# Mutating a minibinder against a germin-like protein

The target is a germin-like protein from the 50 kb inversion clade.

Target sequence: MIFIIFLLTLLSHSTTNASVLDFCVADLSSSQTPSGYPCKKSVTINDFVYSNFNSGNTSTNFFKFSITPAFVNQFPAVNGLGLSAAKLDLDVGGIIPMHSHRGASELMIVVQGRITAGFISSDNTVFIKTLSKGQILVLPQGLLHFQYNAGRNKASAYLTFSSENPGSQVLDLALFGNNLSSANLIKSTLLDPAQVKKLKAIFGGSG

Starting binder sequence: MELTPEQKELLAEVREAYKKLAAKTDNAFFAFYNGESGLSPEKMKKISELFEAILNDDPELAALYRAFR

Modelled complex:
């Protein structure tokens, strides 16, 4: 009797382990947890295909860029897989200001035009290059970096990330897009007061 | 540069839109400029024109900025 109960416990435990998950397509109707979204109960091949990965509209914004994301919220199948993608489009004069991705390293794969990108290492070394079609740049996790269109025509790249949700902190928003007082900002950065006022106007800051 | 009451209100709308996006995503800046601002295309154009006007109020900075565009 004890041996049969032990054997039934092993079979029950084996049953719970028989579903080694190859994937966990996010159930976006559920609350997010620190380890991601809960899994959908049923999936089809269409859950693993992202069909909205098209060029975005760059013409109506000041920065003249578009990022078309394929992060977990747009592409639930990447939930828990440690990767995601985006498409970068830059009109002539387009720029992505200095920012970082707390959660991921990034590859930038240029497919059209010329893009200058650079990052600043933890020891404040600058790495910068103008890339063209077929070149790839690594942007290491957590480092400040930027991209701009260095050409006379539209530029575009595919972005890949080592996380399903890379996050971002944009330097100008961190400095100028919140209610940190101008006095504290000037004291902690030594920036010119007139320039702080201008940038707060652009990025929506107060104080 | 002195901002008009209409321009101040437009900047306040930008600030509120960023705040709403930042509550929903770690990528609020990119979402805002990828059509998720909640602001009309016409209003986004007015915002861009306002930012150009603020930039152009400093001719040395404007000349430098245009050299990269």
């Amino acid at each position: 009797m004890i041996f049969i109960i032990f054997l039934l416990t092993l079979l029950s435990h084996s049953t719970t382990n028989a579903s080694v998950l190859d994937f966990c397509v996010a159930d976006l109707s559920s609350s997010q947890t620190p380890s991601g979204y809960p899994c959908k109960k049923s999936v089809t091949i269409n859950d693993f295909v992202y069909s909205n990965f098209n060029s975005g509209n760059t013409s109506t914004n000041f920065f003249k860029f578009s990022i078309t994301p394929a992060f977990v919220n747009q592409f639930p199948a990447v939930n828990g897989l440690g990767l995601s993608a985006a498409k970068l489009d830059l009109d002539v004069g387009g720029i992505i200001p200095m920012h970082s991705h707390r959660g991921a390293s990034e590859l930038m794969i240029v497919v059209q035009g010329r893009i200058t990108a650079g990052f600043i290492s933890s020891d404040n070394t600058v790495f910068i290059k103008t890339l063209s079609k077929g070149q790839i740049l690594v942007l290491p996790q957590g480092l400040l970096h930027f991209q701009y269109n260095a050409g006379r025509n539209k530029a575009s790249a595919y972005l890949t990330f080592s996380s399903e949700n890379p996050g971002s902190q944009v330097l100008d928003l961190a400095l100028f897009g919140n209610n940190l007082s101008s006095a504290n900002l000037i004291k902690s950065t030594l920036l010119d007061p007139a320039q702080v006022k201008k940038l707060k106007a652009i990025f929506g800051g107060s104080g | 540069m002195e901002l008009t009451p209409e321009q101040k209100e437009l900047l306040a709308e930008v600030r509120e839109a960023y705040k709403k996006l930042a509550a929903k995503t770690d990528n609020a800046f990119f979402a805002f400029y990828n059509g998720e601002s909640g602001l009309s295309p016409e209003k986004m154009k007015k915002i861009s024109e306002l930012f150009e006007a603020i930039l152009n109020d400093d001719p040395e900075l404007a000349a430098l900025y245009r050299a990269f565009r």

The structures and binding effects described here are computed predictions, not measurements.

## The binder's loops and helices 1 and 2

What do M1F and N27Y together do to affinity for the target?

Prediction: They raise it, and both are carried forward. Binder Asn27 lies against target Phe71 and Gly167 and hydrogen-bonds to Asn165. Tyr27 gives up that bond and rests on Ile67, Phe71 and Ser168, a partly nonpolar patch suited to a ring. Binder position 1 makes no lasting contact either way, so Tyr27 is the likelier cause, though neither mutation is tested alone.

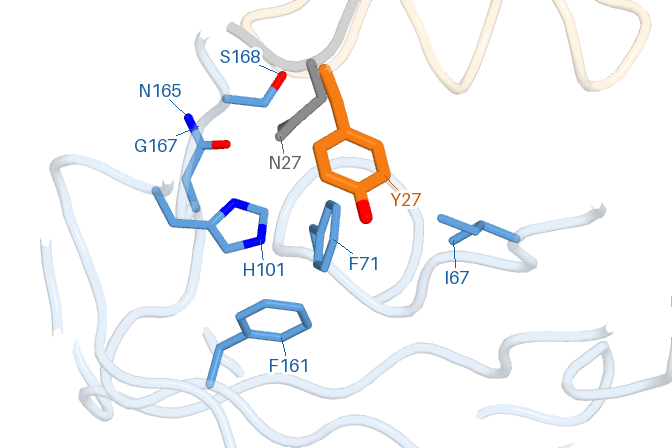
N27Y near target Ile67, Phe71 and Ser168, with the old side chain gray, the new one orange and target residues blue. The close-ups each come from a single predicted structure, whose polar contacts are dashed; the text goes by what most predictions agree on, which may be fewer bonds.

Were the binder to carry F29L, how would it fare relative to the running best?

Prediction: Likely worse, so Phe29 stays. This helix 2 residue touches target Phe63, Phe65, Pro97, Val170 and Leu173. Leucine loses Phe63, and binder Asp26 loses its hydrogen bonds to target Ser168, although Tyr27 gains others. The smaller side chain probably underfills this hydrophobic site.

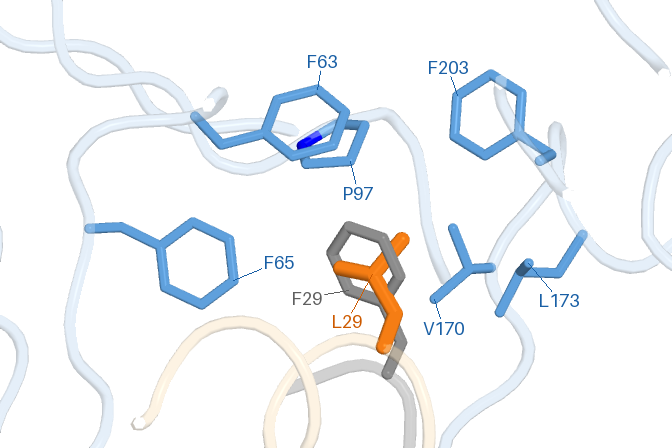
F29L among target Phe63, Phe65, Pro97, Val170 and Leu173.

Is the R15K variant a stronger binder?

Prediction: No, it binds about as well, and Arg15 is retained. In helix 1, arginine leans on target Gly204, whereas lysine hydrogen-bonds to that residue's backbone. Either long, positive side chain seems to serve.

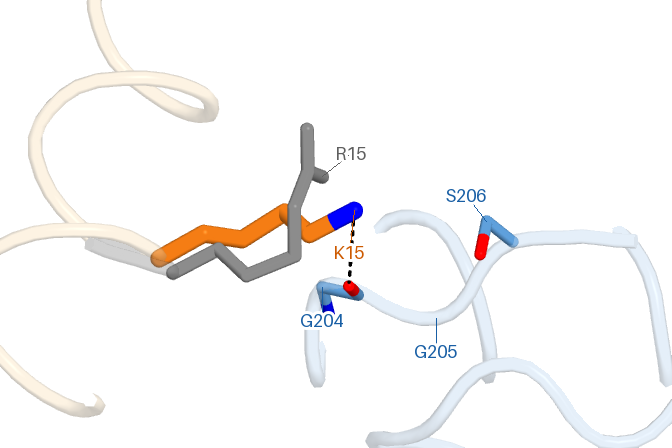
R15K beside target Gly204, Gly205 and Ser206.

How does R69E affect affinity?

Prediction: It raises it, and Glu69 joins the running best. At the binder's C-terminus, Arg69 sits against target Lys64, bringing two positive charges together. Glutamate makes no consistent target contact here, so the gain plausibly comes from relieving repulsion.

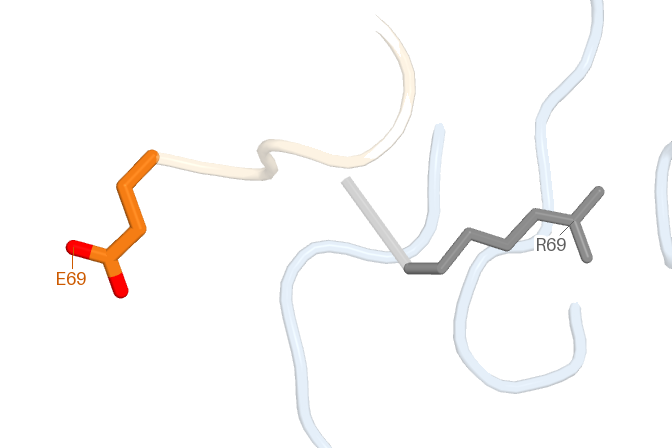
R69E, with the old binder laid onto the new pose and no target residue near enough to draw.

With both F30W and Y33P, how would the binder compare with the running best?

Prediction: Likely far worse, and both are discarded. In helix 2, Phe30 nestles among target Phe65, Ile67, Ile96, His99, Ser168 and Val170. Tyr33 covers Asn61, Phe63 and Phe65, with a backbone hydrogen bond to Asn61. The variant cannot be placed reliably on the target. Tryptophan may crowd the site, and proline removes a ring and may distort the helix, but their effects cannot be separated.

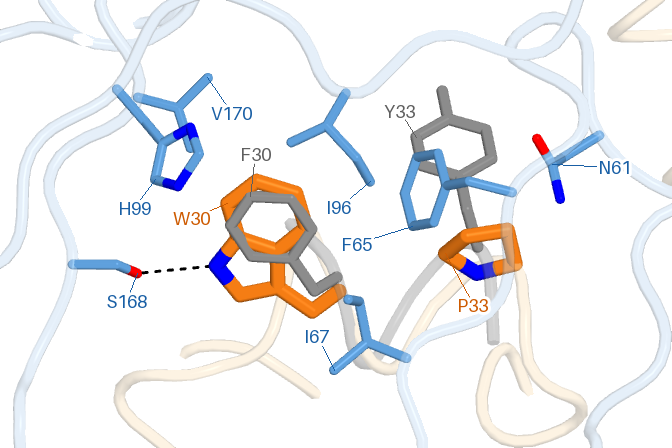
F30W and Y33P with target Asn61, Phe65, Ile67, Ile96 and His99.

## Helix 3

Does E52Q make a stronger binder?

Prediction: No, a weaker one, so Glu52 remains. Binder Glu52 rests on target Phe62, while glutamine only grazes it. The two are similar in size, so the lost contact or the lost negative charge could be responsible.

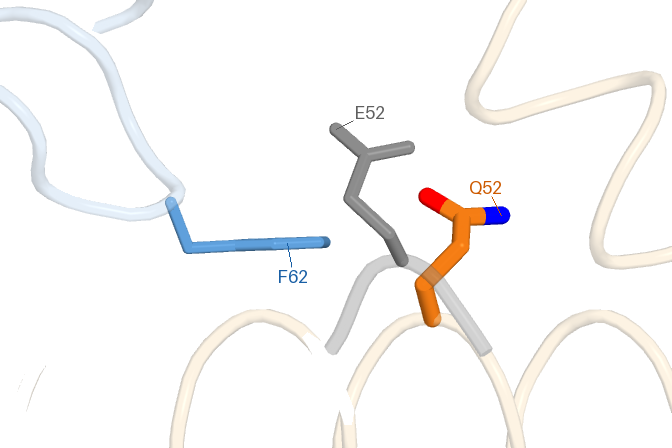
E52Q next to target Phe62.

What does E52V do to affinity?

Prediction: It lowers it, and the mutation is dropped. Valine touches target Phe62 just as glutamate does, so the contacts do not explain the decline. Like glutamine, it lacks the charge, and it is also less favorable in a helix.

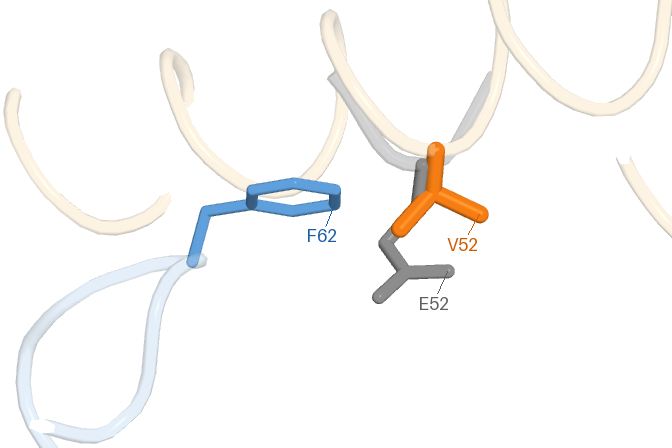
E52V alongside target Phe62.

If the binder carried L55A, how would it fare against the running best?

Prediction: Likely far worse, so Leu55 is kept. Binder Leu55 presses against target Phe62, and alanine is too short to maintain any target contact. The size of the loss suggests that hydrophobic cover here is important, perhaps also for the binder's own fold.

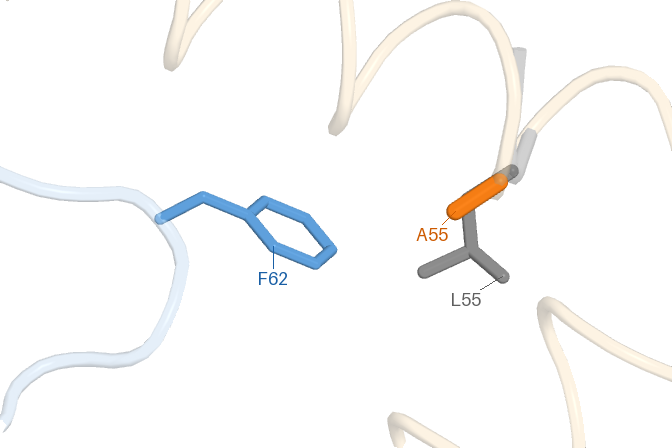
L55A facing target Phe62.

Is the I54F variant a stronger binder?

Prediction: Yes, stronger, and it becomes the running best. Binder Ile54 touches only target Ile202, whereas Phe54 also reaches Lys198 and Leu199. Nearby, binder Leu50 gains contact with Ile202, and Phe51 with Phe63 and Phe203. The larger ring appears to improve nonpolar packing along this target helix.

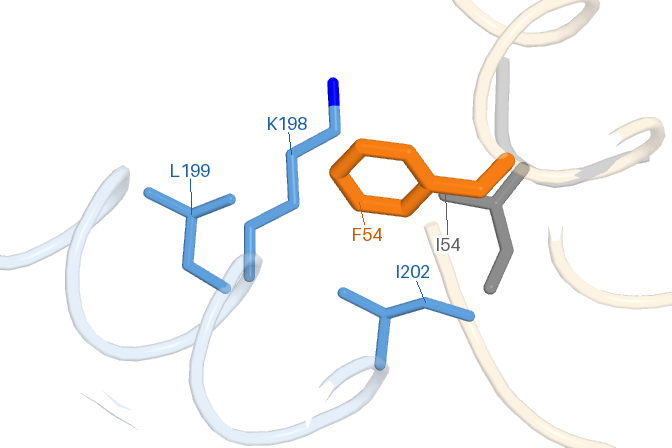
I54F against target Lys198, Leu199 and Ile202.

## The binder's C-terminus and helix 2

What effect does E69Y have on affinity?

Prediction: It leaves it about unchanged, and Glu69 stays. In the running best, binder Glu69 now lies against target Tyr148, and tyrosine does the same. Since a neutral residue matches an acidic one, the earlier gain probably reflects removing arginine more than adding negative charge.

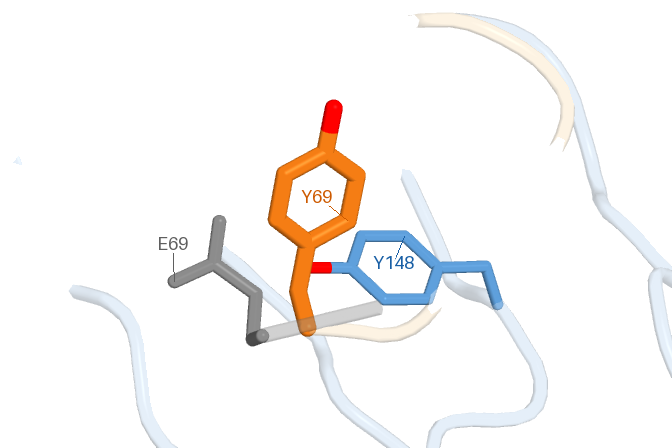
E69Y beside target Tyr148.

Were the binder to carry N34S, how would it compare with the running best?

Prediction: Likely better, and Ser34 is adopted. Both side chains at this helix 2 position touch target Ser66 and Ile67 and hydrogen-bond to the Ile67 backbone. Serine loses asparagine's bond to Ser66, so the contacts alone do not account for the gain. A smaller polar group may fit more easily against this strand.

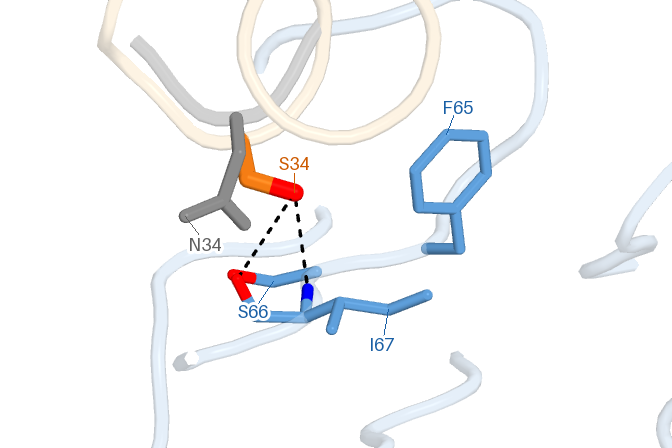
N34S by target Phe65, Ser66 and Ile67.

## Helix 3 around target Phe62 and Ile202

Does F51Y give a stronger binder?

Prediction: No, it binds about as well, and Phe51 is retained. Binder Phe51 spans target Phe62, Phe63, Ile202 and Phe203. Tyrosine keeps all but Phe203, suggesting that the ring does the work and the added hydroxyl is tolerated.

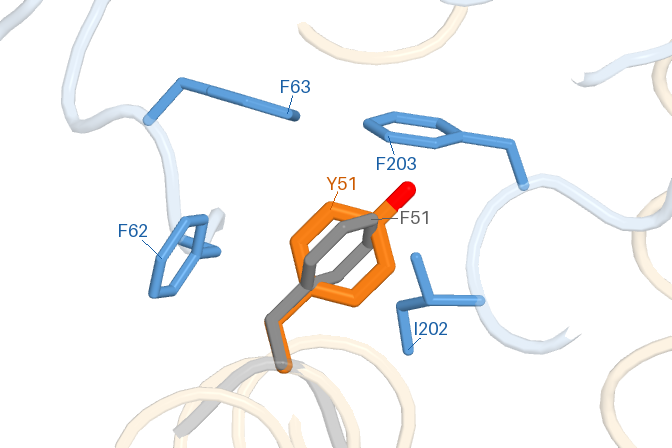
F51Y among target Phe62, Phe63, Ile202 and Phe203.

What does E52F do to affinity?

Prediction: It lowers it, so Glu52 stays. Phenylalanine still touches target Phe62, and new contacts appear elsewhere, including a salt bridge from binder Asp57 to target Lys198. These do not explain the loss. All three replacements remove a negative charge, which may matter, although Glu52 shows no charged partner on the target.

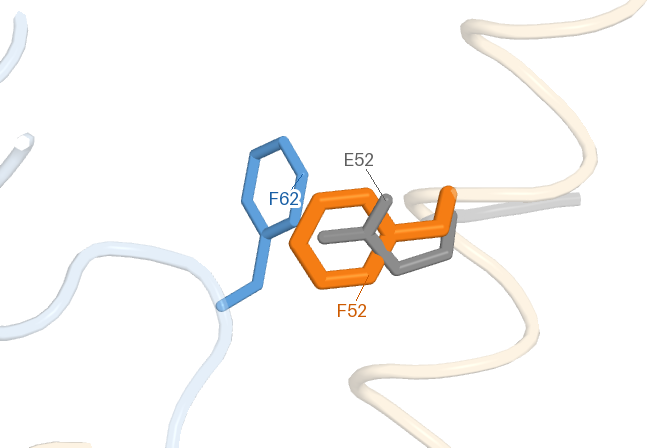
E52F next to target Phe62.

How would a binder carrying F51V fare relative to the running best?

Prediction: Likely worse, and the mutation is discarded. Valine keeps target Phe62 but loses Phe63, Ile202 and Phe203. It is hydrophobic, yet apparently too short to span the gap that phenylalanine or tyrosine fills.

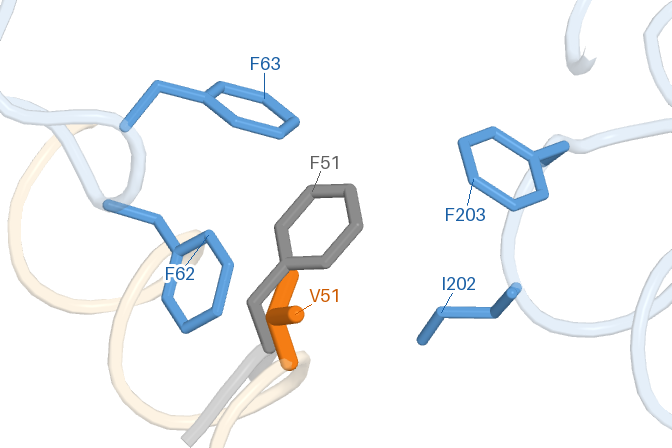
F51V with target Phe62, Phe63, Ile202 and Phe203.

Is the variant with L50K and F51M a stronger binder?

Prediction: No, it is far weaker, and neither mutation is kept. Binder Leu50 and Phe51 both rest on target Ile202, with Phe51 also reaching the neighboring phenylalanines. No dependable bound arrangement emerges for the variant. Lysine brings charge to a nonpolar patch and methionine removes a ring, so either or both could be at fault.

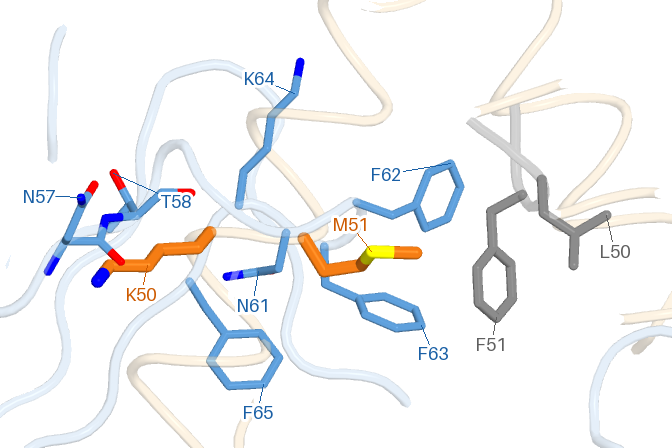
L50K and F51M, with the variant laid onto the earlier design's pose, near target Asn61, Phe62, Phe63 and Phe65.

## The resulting complex

The best design overall carries M1F, N27Y, N34S, I54F and R69E. It is predicted to bind far better than the starting binder, and its interface is modelled with confidence.

Final binder sequence: FELTPEQKELLAEVREAYKKLAAKTDYAFFAFYSGESGLSPEKMKKISELFEAFLNDDPELAALYRAFE

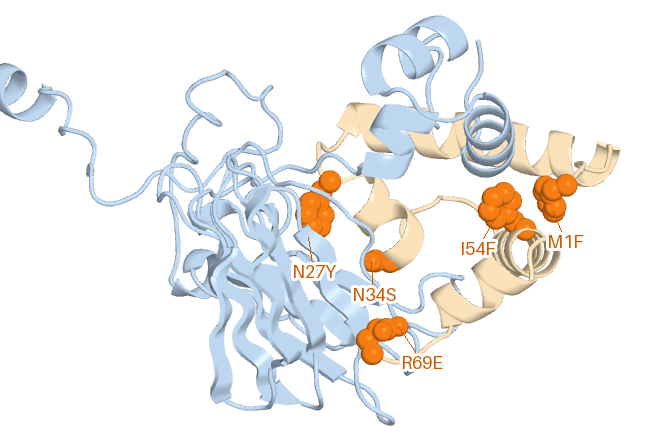
The whole final complex, with the target pale blue, the binder pale orange and side chains that differ from the start as orange spheres.

## What this target wants from a binder

The predictions favor large hydrophobic side chains on two binder helices. In helix 2, Phe29, Phe30 and Tyr33 cover the surface around target Phe65, with Tyr27 extending the cover to Phe71. Only position 29 is tested alone, and it prefers phenylalanine to leucine. In helix 3, the predictions favor an aromatic ring at 51, phenylalanine at 54 and leucine at 55, together covering target Phe62, Phe63 and the helix bearing Ile202.

Among polar positions, they favor serine over asparagine at 34, bonded to the target Ile67 backbone, and glutamate at 52. Binder position 15 accepts arginine or lysine, and position 69 accepts glutamate or tyrosine.

They disfavor shrinking binder residues 29, 51 or 55, making 52 neutral, and placing arginine at 69 near target Lys64. The pairs F30W with Y33P and L50K with F51M are also best avoided, though the individual effects within each pair remain unknown.